# A nanobody against the helix and strand of a BolA-like protein

A tyrosine sits on a helix of BolA-like protein 1 from Perkinsus, offering a binder both an aromatic ring to lean on and a hydroxyl to hydrogen-bond with. Here a script mutated a nanobody directed at that helix and a nearby strand, building each candidate on the best design so far, the baseline. All structures and binding effects came from computation rather than measurement.

Target sequence: MSRATYTAILRKVTDRLKPTLINIIDDSAKHASHAPMRGSDRLETHFRVEVVSDGFKGLNRVQRQKLMYSILSEEMDSNPGGTVHALSMSCKTPDEVNNSNH

Starting nanobody: QVQLVESGGGLVQAGGSLRLSCAASRRGGHINMMAWFRQAPGKEREFVAKIILINDDTTYGDSVKGRFTISRDNAEYLVYLQMDSLKPEDTAVYYCAATGIVVMSTSESWYSYWGQGTQVTVSS

The predicted pose of the binder on its target:
Amino acid sequence: MSRATYTAILRKVTDRLKPTLINIIDDSAKHASHAPMRGSDRLETHFRVEVVSDGFKGLNRVQRQKLMYSILSEEMDSNPGGTVHALSMSCKTPDEVNNSNH
Amino acid sequence: QVQLVESGGGLVQAGGSLRLSCAASRRGGHINMMAWFRQAPGKEREFVAKIILINDDTTYGDSVKGRFTISRDNAEYLVYLQMDSLKPEDTAVYYCAATGIVVMSTSESWYSYWGQGTQVTVSS
């Protein structure tokens, strides 16, 4: 049950962006060949995150990704103690989701 | 797969109190929000209360605000609905619901897991 990285992503993004929707999918098991494996334990290495927030207003796609990486910098494997190798993101505003749904 | 079991329903006089419980068994999914909905005979199911499990933020339907309190056990996926100042209009089947998504919407369409419901009857 201990999913420290999953929980950190959820808490940090929720606190910083106050999203109207956040969904986090841990794909680490599908990509086990890309990450170290130990007996019964698995690292949290691959995530897909959907975030809908007014915090993205005025930001283009690259700026939104940079904002998300800044929020989650400690979780990325480029930092000591971080395990996330791949972070796939959908970052939209509520208006963009409403227009997309027709 | 997540299973939800409600308990605590029953018959109570108007003005009385009742406490519902919902226990979730975790079997392969994340639960980040839990909620109570209710359905009176012949009516649409309506939102009662929800709690976001990571920060305990709560939201209440207008008809129960100030009378009902949603809370949870820190150590388990065990959620409570304390219902005070009950009215005959509160008579319904009460459903526990859960989802791995955190959304501000109170629409039932966002909830993936549902209990079978527990009857609450408030007599005048």
């Amino acid at each position: 049950m201990s999913r420290a990285t999953y929980t950190a992503i959820l808490r940090k993004v929720t606190d910083r962006l106050k999203p109207t929707l956040i969904n986090i999918i841990d794909d680490s098991a599908k990509h086990a060949s890309h990450a170290p494996m130990r007996g019964s334990d698995r690292l949290e290495t691959h995530f897909r995150v959907e975030v809908v927030s007014d915090g993205f207003k005025g930001l283009n796609r690259v700026q939104r990704q940079k904002l998300m990486y800044s929020i989650l910098s400690e979780e990325m494997d480029s930092n000591p103690g971080g395990t996330v190798h791949a972070l796939s993101m959908s970052c939209k505003t509520p208006d963009e989701v409403n227009n997309s749904n027709h | 797969q997540v299973q939800l079991v409600e308990s605590g329903g029953g018959l109570v006089q108007a003005g009385g109190s009742l406490r519902l419980s919902c226990a979730a068994s975790r079997r392969g999914g994340h639960i980040n929000m839990m909620a109570w909905f209710r359905q009176a005979p012949g009516k649409e199911r309506e939102f009662v209360a929800k709690i976001i499990l990571i920060n305990d933020d709560t939201t209440y339907g207008d008809s129960v605000k100030g009378r009902f309190t949603i809370s949870r056990d820190n150590a388990e996926y065990l959620v409570y609905l304390q219902m005070d100042s009950l009215k005959p209009e509160d008579t319904a089947v009460y459903y526990c619901a859960a989802t791995g998504i955190v959304v501000m919407s109170t629409s039932e369409s966002w909830y993936s897991y549902w209990g079978q419901g527990t009857q609450v009857t408030v007599s005048s």

Numbering runs sequentially along each chain, not by an antibody scheme.

In the starting model, the nanobody's CDR1 loop met the tyrosine, Y6. Binder H30 lay against target R3 and Y6, while binder N32 hydrogen-bonded to Y6 and touched L10. From CDR2, I54 covered L10 and R11 on the helix. CDR3 followed the target's strand from T20 to N23, using residues 101 to 104 and W110.

## The strand and the helix face

According to the prediction, I101→K made the binder worse at holding the target. The CDR3 isoleucine had rested against target N23, and with lysine there was no reliable placement of the nanobody. A flexible, charged chain may have been a poor substitute for compact packing.

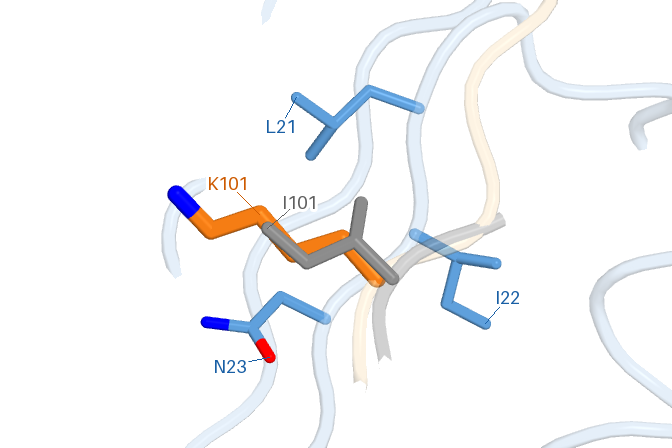
Binder I101→K beside target L21, I22 and N23, with the old side chain in gray, the new one in orange and target residues in blue. The close-ups each come from a single predicted structure, whose polar contacts are dashed; a bond that most other predictions lack is treated as absent in the text.

With G100→A, affinity was expected to increase. This CDR3 glycine had only grazed target Y6, and alanine brushed both Y6 and I22. Such light contacts explain little, though the methyl may have filled a small gap or steadied the loop. This candidate became the baseline.

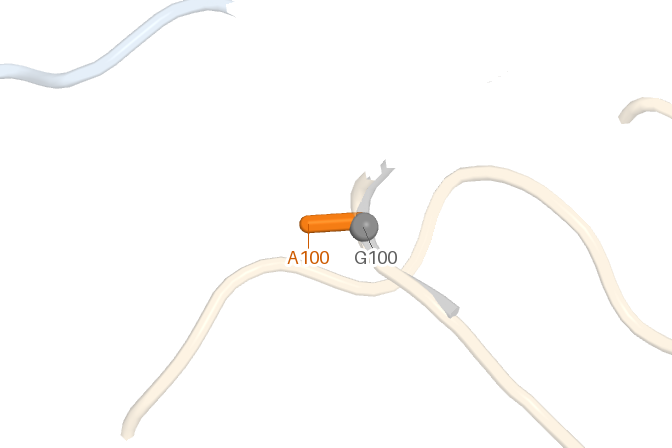
Binder G100→A, with no target residue near enough to draw.

The modelled interface with I54→Y was likely worse than the baseline's. Tyrosine kept the isoleucine's contacts with target L10 and R11 and reached along the helix to T14. The extra contact did not account for the decline; perhaps a broad ring with a polar tip fitted less comfortably.

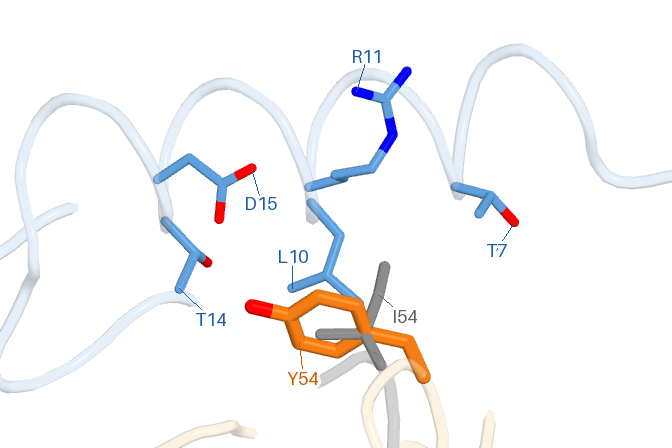
Binder I54→Y facing target T7, L10, R11, T14 and D15.

The prediction for N32→S was a much weaker hold on the target. In CDR1, asparagine had hydrogen-bonded to target Y6 while leaning on L10, and the serine variant found no dependable pose. Serine can also hydrogen-bond, but it may have been too short to do both jobs.

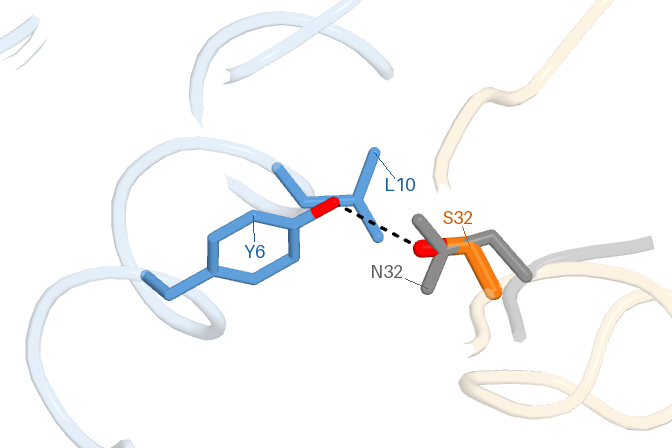
Binder N32→S next to target Y6 and L10.

Under N55→S/A100→V/V102→A, computed affinity fell sharply. Binder N55 had skimmed target T14, and A100 had skimmed Y6 and I22. Binder V102 had both packed against target I22 and shared a backbone hydrogen bond with it. The new arrangement was uncertain, and this candidate alone could not separate the three effects.

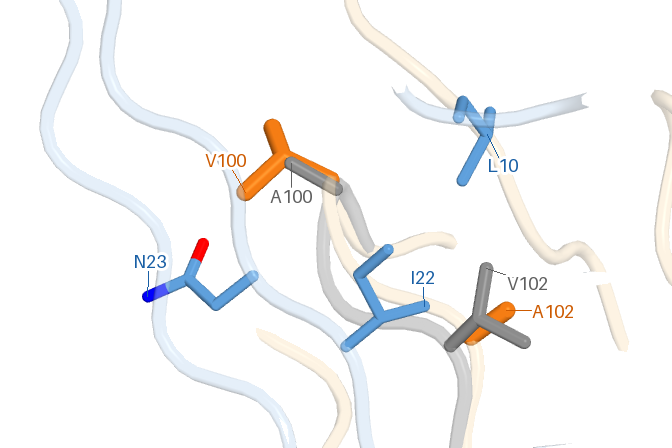
Binder V102→A and A100→V, laid onto the earlier design's pose, with target L10, I22 and N23.

For I54→E, the predicted interface was far poorer than the baseline's. Isoleucine had covered target L10 and R11, whereas glutamate left the binding geometry unresolved. An acid beside an arginine might look attractive, but putting a charge against the leucine probably cost more than any pairing could repay.

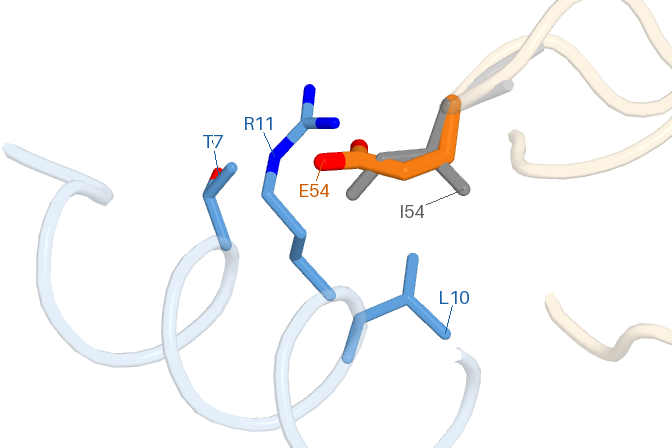
Binder I54→E, overlaid on the earlier design's pose, with target T7, L10 and R11.

V103→R left the binder much less able to hold the target, according to the model. Valine had sat against target L21 on the strand, while arginine made only glancing contact with T20 and L21. Binder W110 lost its packing on L21 as well, suggesting that valine and tryptophan had worked as a small hydrophobic cluster.

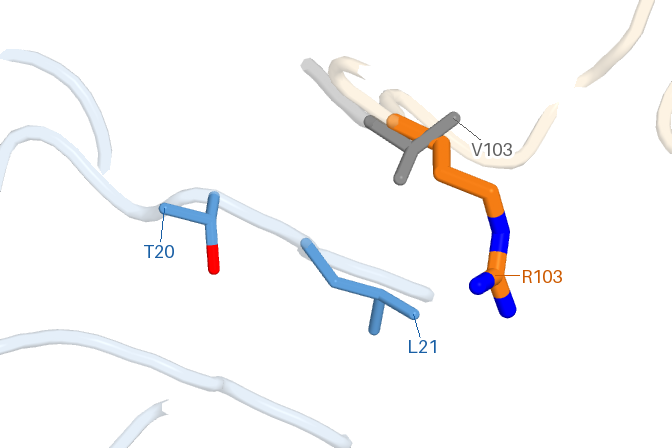
Binder V103→R beside target T20 and L21.

## CDR1 and the base of CDR3

With N32→T, affinity was expected to drop steeply. No trustworthy pose remained to show the former contacts with target Y6 and L10. Threonine has one more methyl than serine but the same short reach to its hydroxyl, which again pointed to the length and amide group of asparagine.

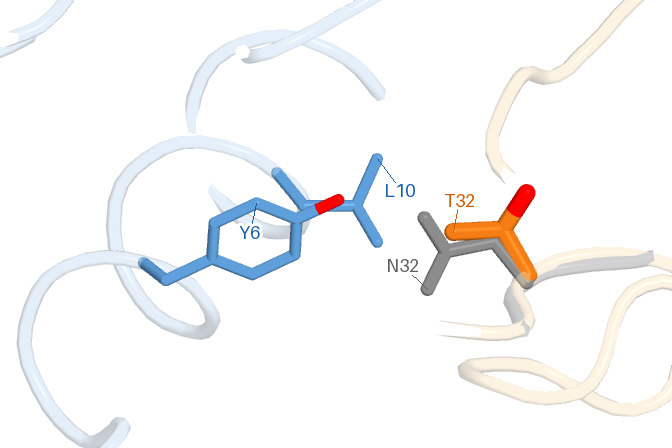
Binder N32→T, laid onto the earlier design's pose, with target Y6 and L10.

The computed interface with G29→N was about equal to the baseline's. This CDR1 glycine had made no steady contact, and asparagine merely brushed target R3. The position seemed to have room for the side chain but little use for it, and glycine stayed.

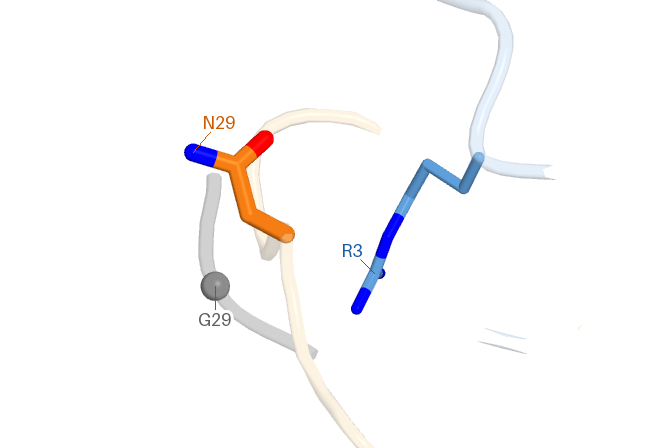
Binder G29→N near target R3.

On its own, A100→V was predicted to loosen the binder's hold greatly. Alanine had lightly touched target Y6 and I22, and the valine variant could not be placed with confidence. Branching next to the backbone may have crowded the loop. This mutation could thus have been enough to sink the earlier triple.

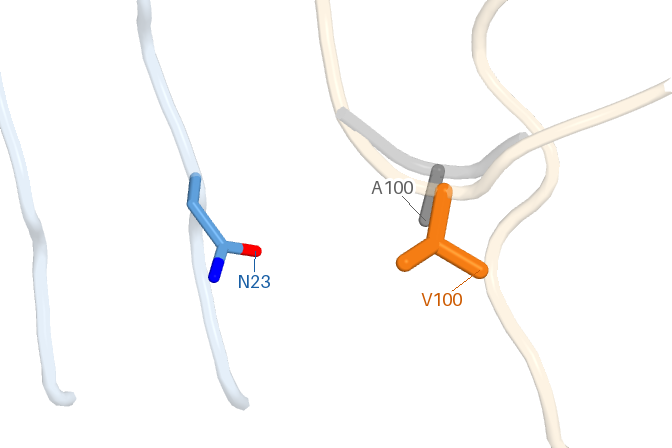
Binder A100→V with target N23.

Expected affinity also fell a long way with A100→T. Threonine still grazed target Y6 but lost alanine's faint contact with I22. Threonine and valine have similar shapes and different polarity, so their shared outcome suggested a problem of size or branching.

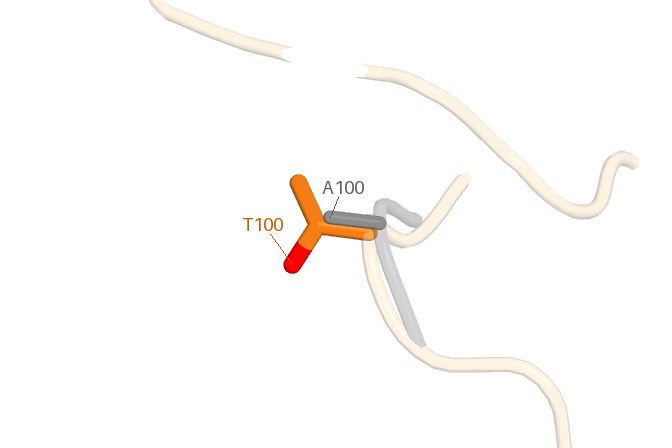
Binder A100→T, with no target residue within drawing range.

The interface with N32→G/I54→E/V102→W was predicted to be far worse than the baseline's. The mutations removed the amide bonded to target Y6, put an acid where isoleucine had met L10 and R11, and added bulk where valine had met I22. No convincing pose emerged. I54→E had been very damaging alone, so little could be concluded about the other two.

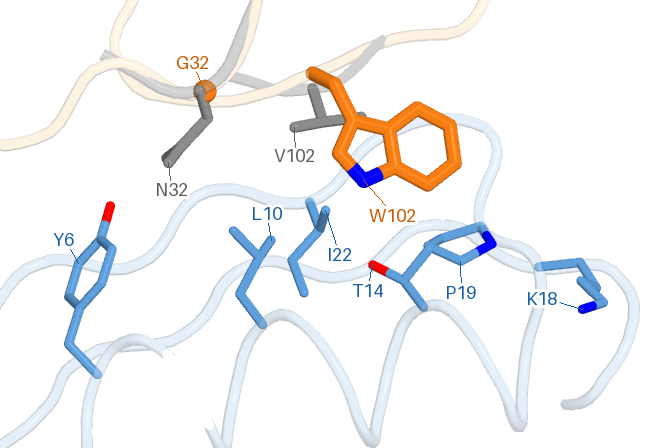
Binder V102→W and N32→G, overlaid on the earlier design's pose, with target Y6, L10, T14, K18, P19 and I22.

By the prediction, G29→N/I54→F/I101→F made the binder far worse at gripping the target. In the baseline, binder G29 had no steady partner, I54 lay on target L10 and R11, and I101 lay on target L21 and N23. The variant's placement was unreliable. Since G29→N alone had been neutral, suspicion fell on one or both new rings.

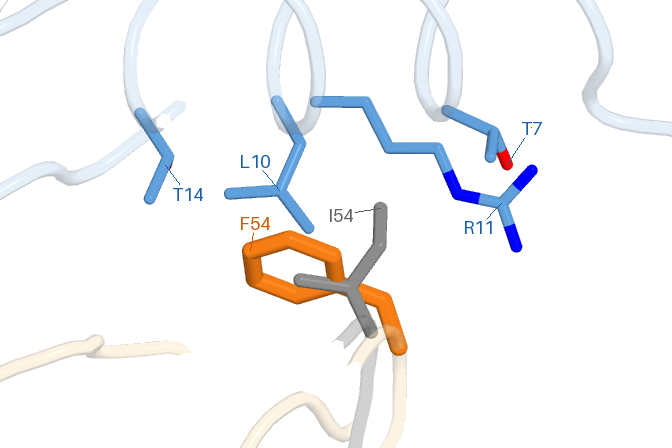
Binder I54→F facing target T7, L10, R11 and T14.

## Around R3 and along the strand

With H30→Y, affinity was expected to rise substantially. In the baseline, histidine had packed against target R3 and Y6 and hydrogen-bonded to R3. Tyrosine kept the packing and bonded instead to target D26. Its longer reach probably let the hydroxyl meet that carboxylate, a strong acceptor, while the ring stayed seated. The gain came even though binder R26 moved near the like-charged target R3. This candidate became the baseline.

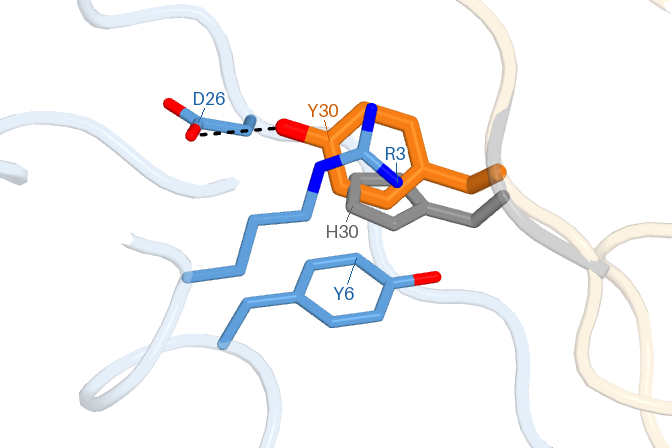
Binder H30→Y among target R3, Y6 and D26.

The modelled interface with G28→D/I101→P/M104→T was likely better than the baseline's. Binder D28 only grazed target R3, as glycine had. P101 kept contact with target N23 but gave up L21, and T104 preserved both the packing and the backbone hydrogen bond with target T20. Proline may have stiffened CDR3, or aspartate may have offset nearby positive charge, but the contacts gave no clear explanation and no mutation was tested alone. All three were carried forward.

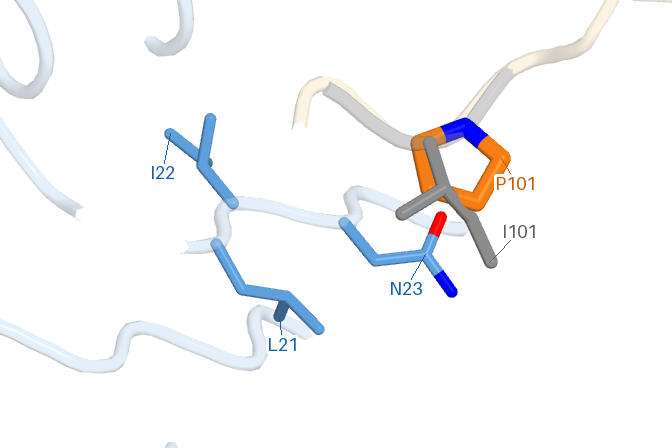
Binder I101→P beside target L21, I22 and N23.

V103→Q weakened the binder's predicted hold. Glutamine still lay against target L21, as valine had, so the loss was not simply a missing contact. Together with the arginine result, it suggested that the leucine was better matched by a compact, nonpolar neighbour.

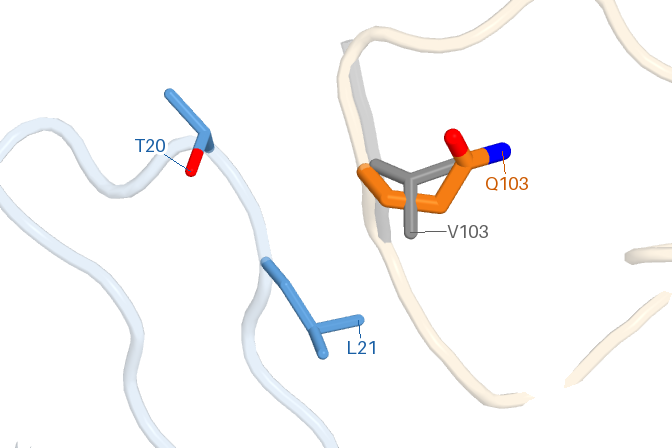
Binder V103→Q next to target T20 and L21.

Under G29→Y/N32→D/I54→R, computed affinity decreased greatly. The backbone of binder G29 had by then gained a hydrogen bond to target R3, while N32 and I54 held the helix at Y6, L10 and R11. The variant had no well-defined pose. Aspartate lacks asparagine's donor group, and arginine could have repelled R11, but the blame could not be divided among the three mutations.

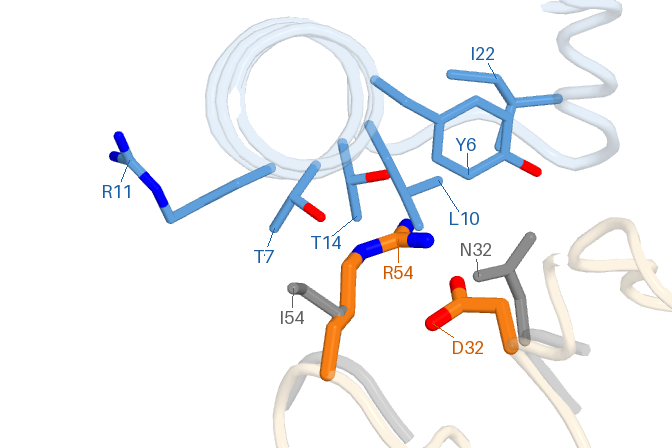
Binder I54→R and N32→D, laid onto the earlier design's pose, with target Y6, T7, L10, R11, T14 and I22.

For Y30→D, the predicted interface fell short of the baseline's. Aspartate formed a salt bridge with target R3 and still touched Y6. However, the ring's packing on R3 and the hydrogen bond to target D26 disappeared, as did the bond from binder G29 to R3. The new charge pair apparently did not cover those losses.

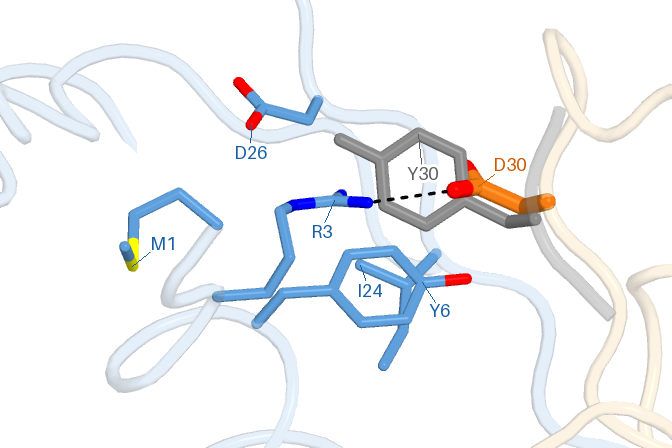
Binder Y30→D among target M1, R3, Y6, I24 and D26.

According to the prediction, R27→L made the binder no better or worse at holding the target. Arginine had hardly reached target R3, whereas the leucine's backbone hydrogen-bonded to it, and binder Y30 added packing against target D26. These extra contacts brought no evident benefit, and the mutation was not kept.

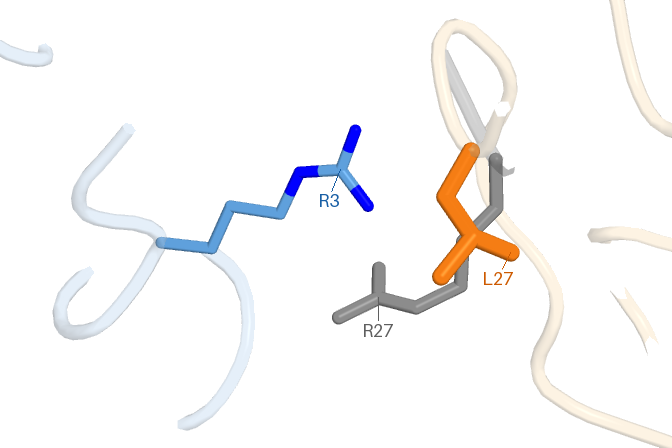
Binder R27→L near target R3.

## The interface as a whole

The best design carried G28→D/H30→Y/G100→A/I101→P/M104→T. It was predicted to bind far better than the starting nanobody, and its interface was modelled with confidence.

Final nanobody: QVQLVESGGGLVQAGGSLRLSCAASRRDGYINMMAWFRQAPGKEREFVAKIILINDDTTYGDSVKGRFTISRDNAEYLVYLQMDSLKPEDTAVYYCAATAPVVTSTSESWYSYWGQGTQVTVSS

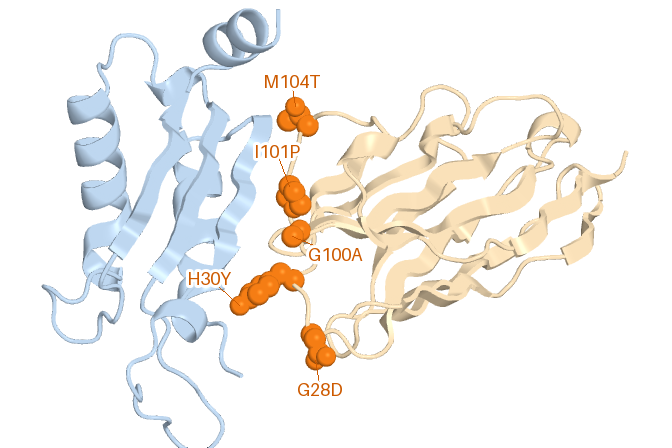
The whole final complex, with the target in pale blue, the binder in pale orange and side chains that differ from the start as orange spheres.

Around the helix, the predictions favor tyrosine at binder position 30, where it can pack against target R3 and Y6 and reach D26. They favor asparagine at 32 for target Y6 and L10, and a compact hydrophobic residue, isoleucine, at 54 over target L10 and R11.

Along the strand, they favor keeping the backbone hydrogen bonds from binder positions 102 and 104 to target I22 and T20, with binder V103 and W110 against target L21. Position 100 does best with alanine. Binder D28, P101 and T104 are supported only as a set.

The predictions argue against serine or threonine at binder position 32, branched side chains at 100, lysine at 101, long polar residues at 103, and tyrosine at 54. They also discourage trading packing for an acid at 30 or 54, however inviting the target's nearby arginines look.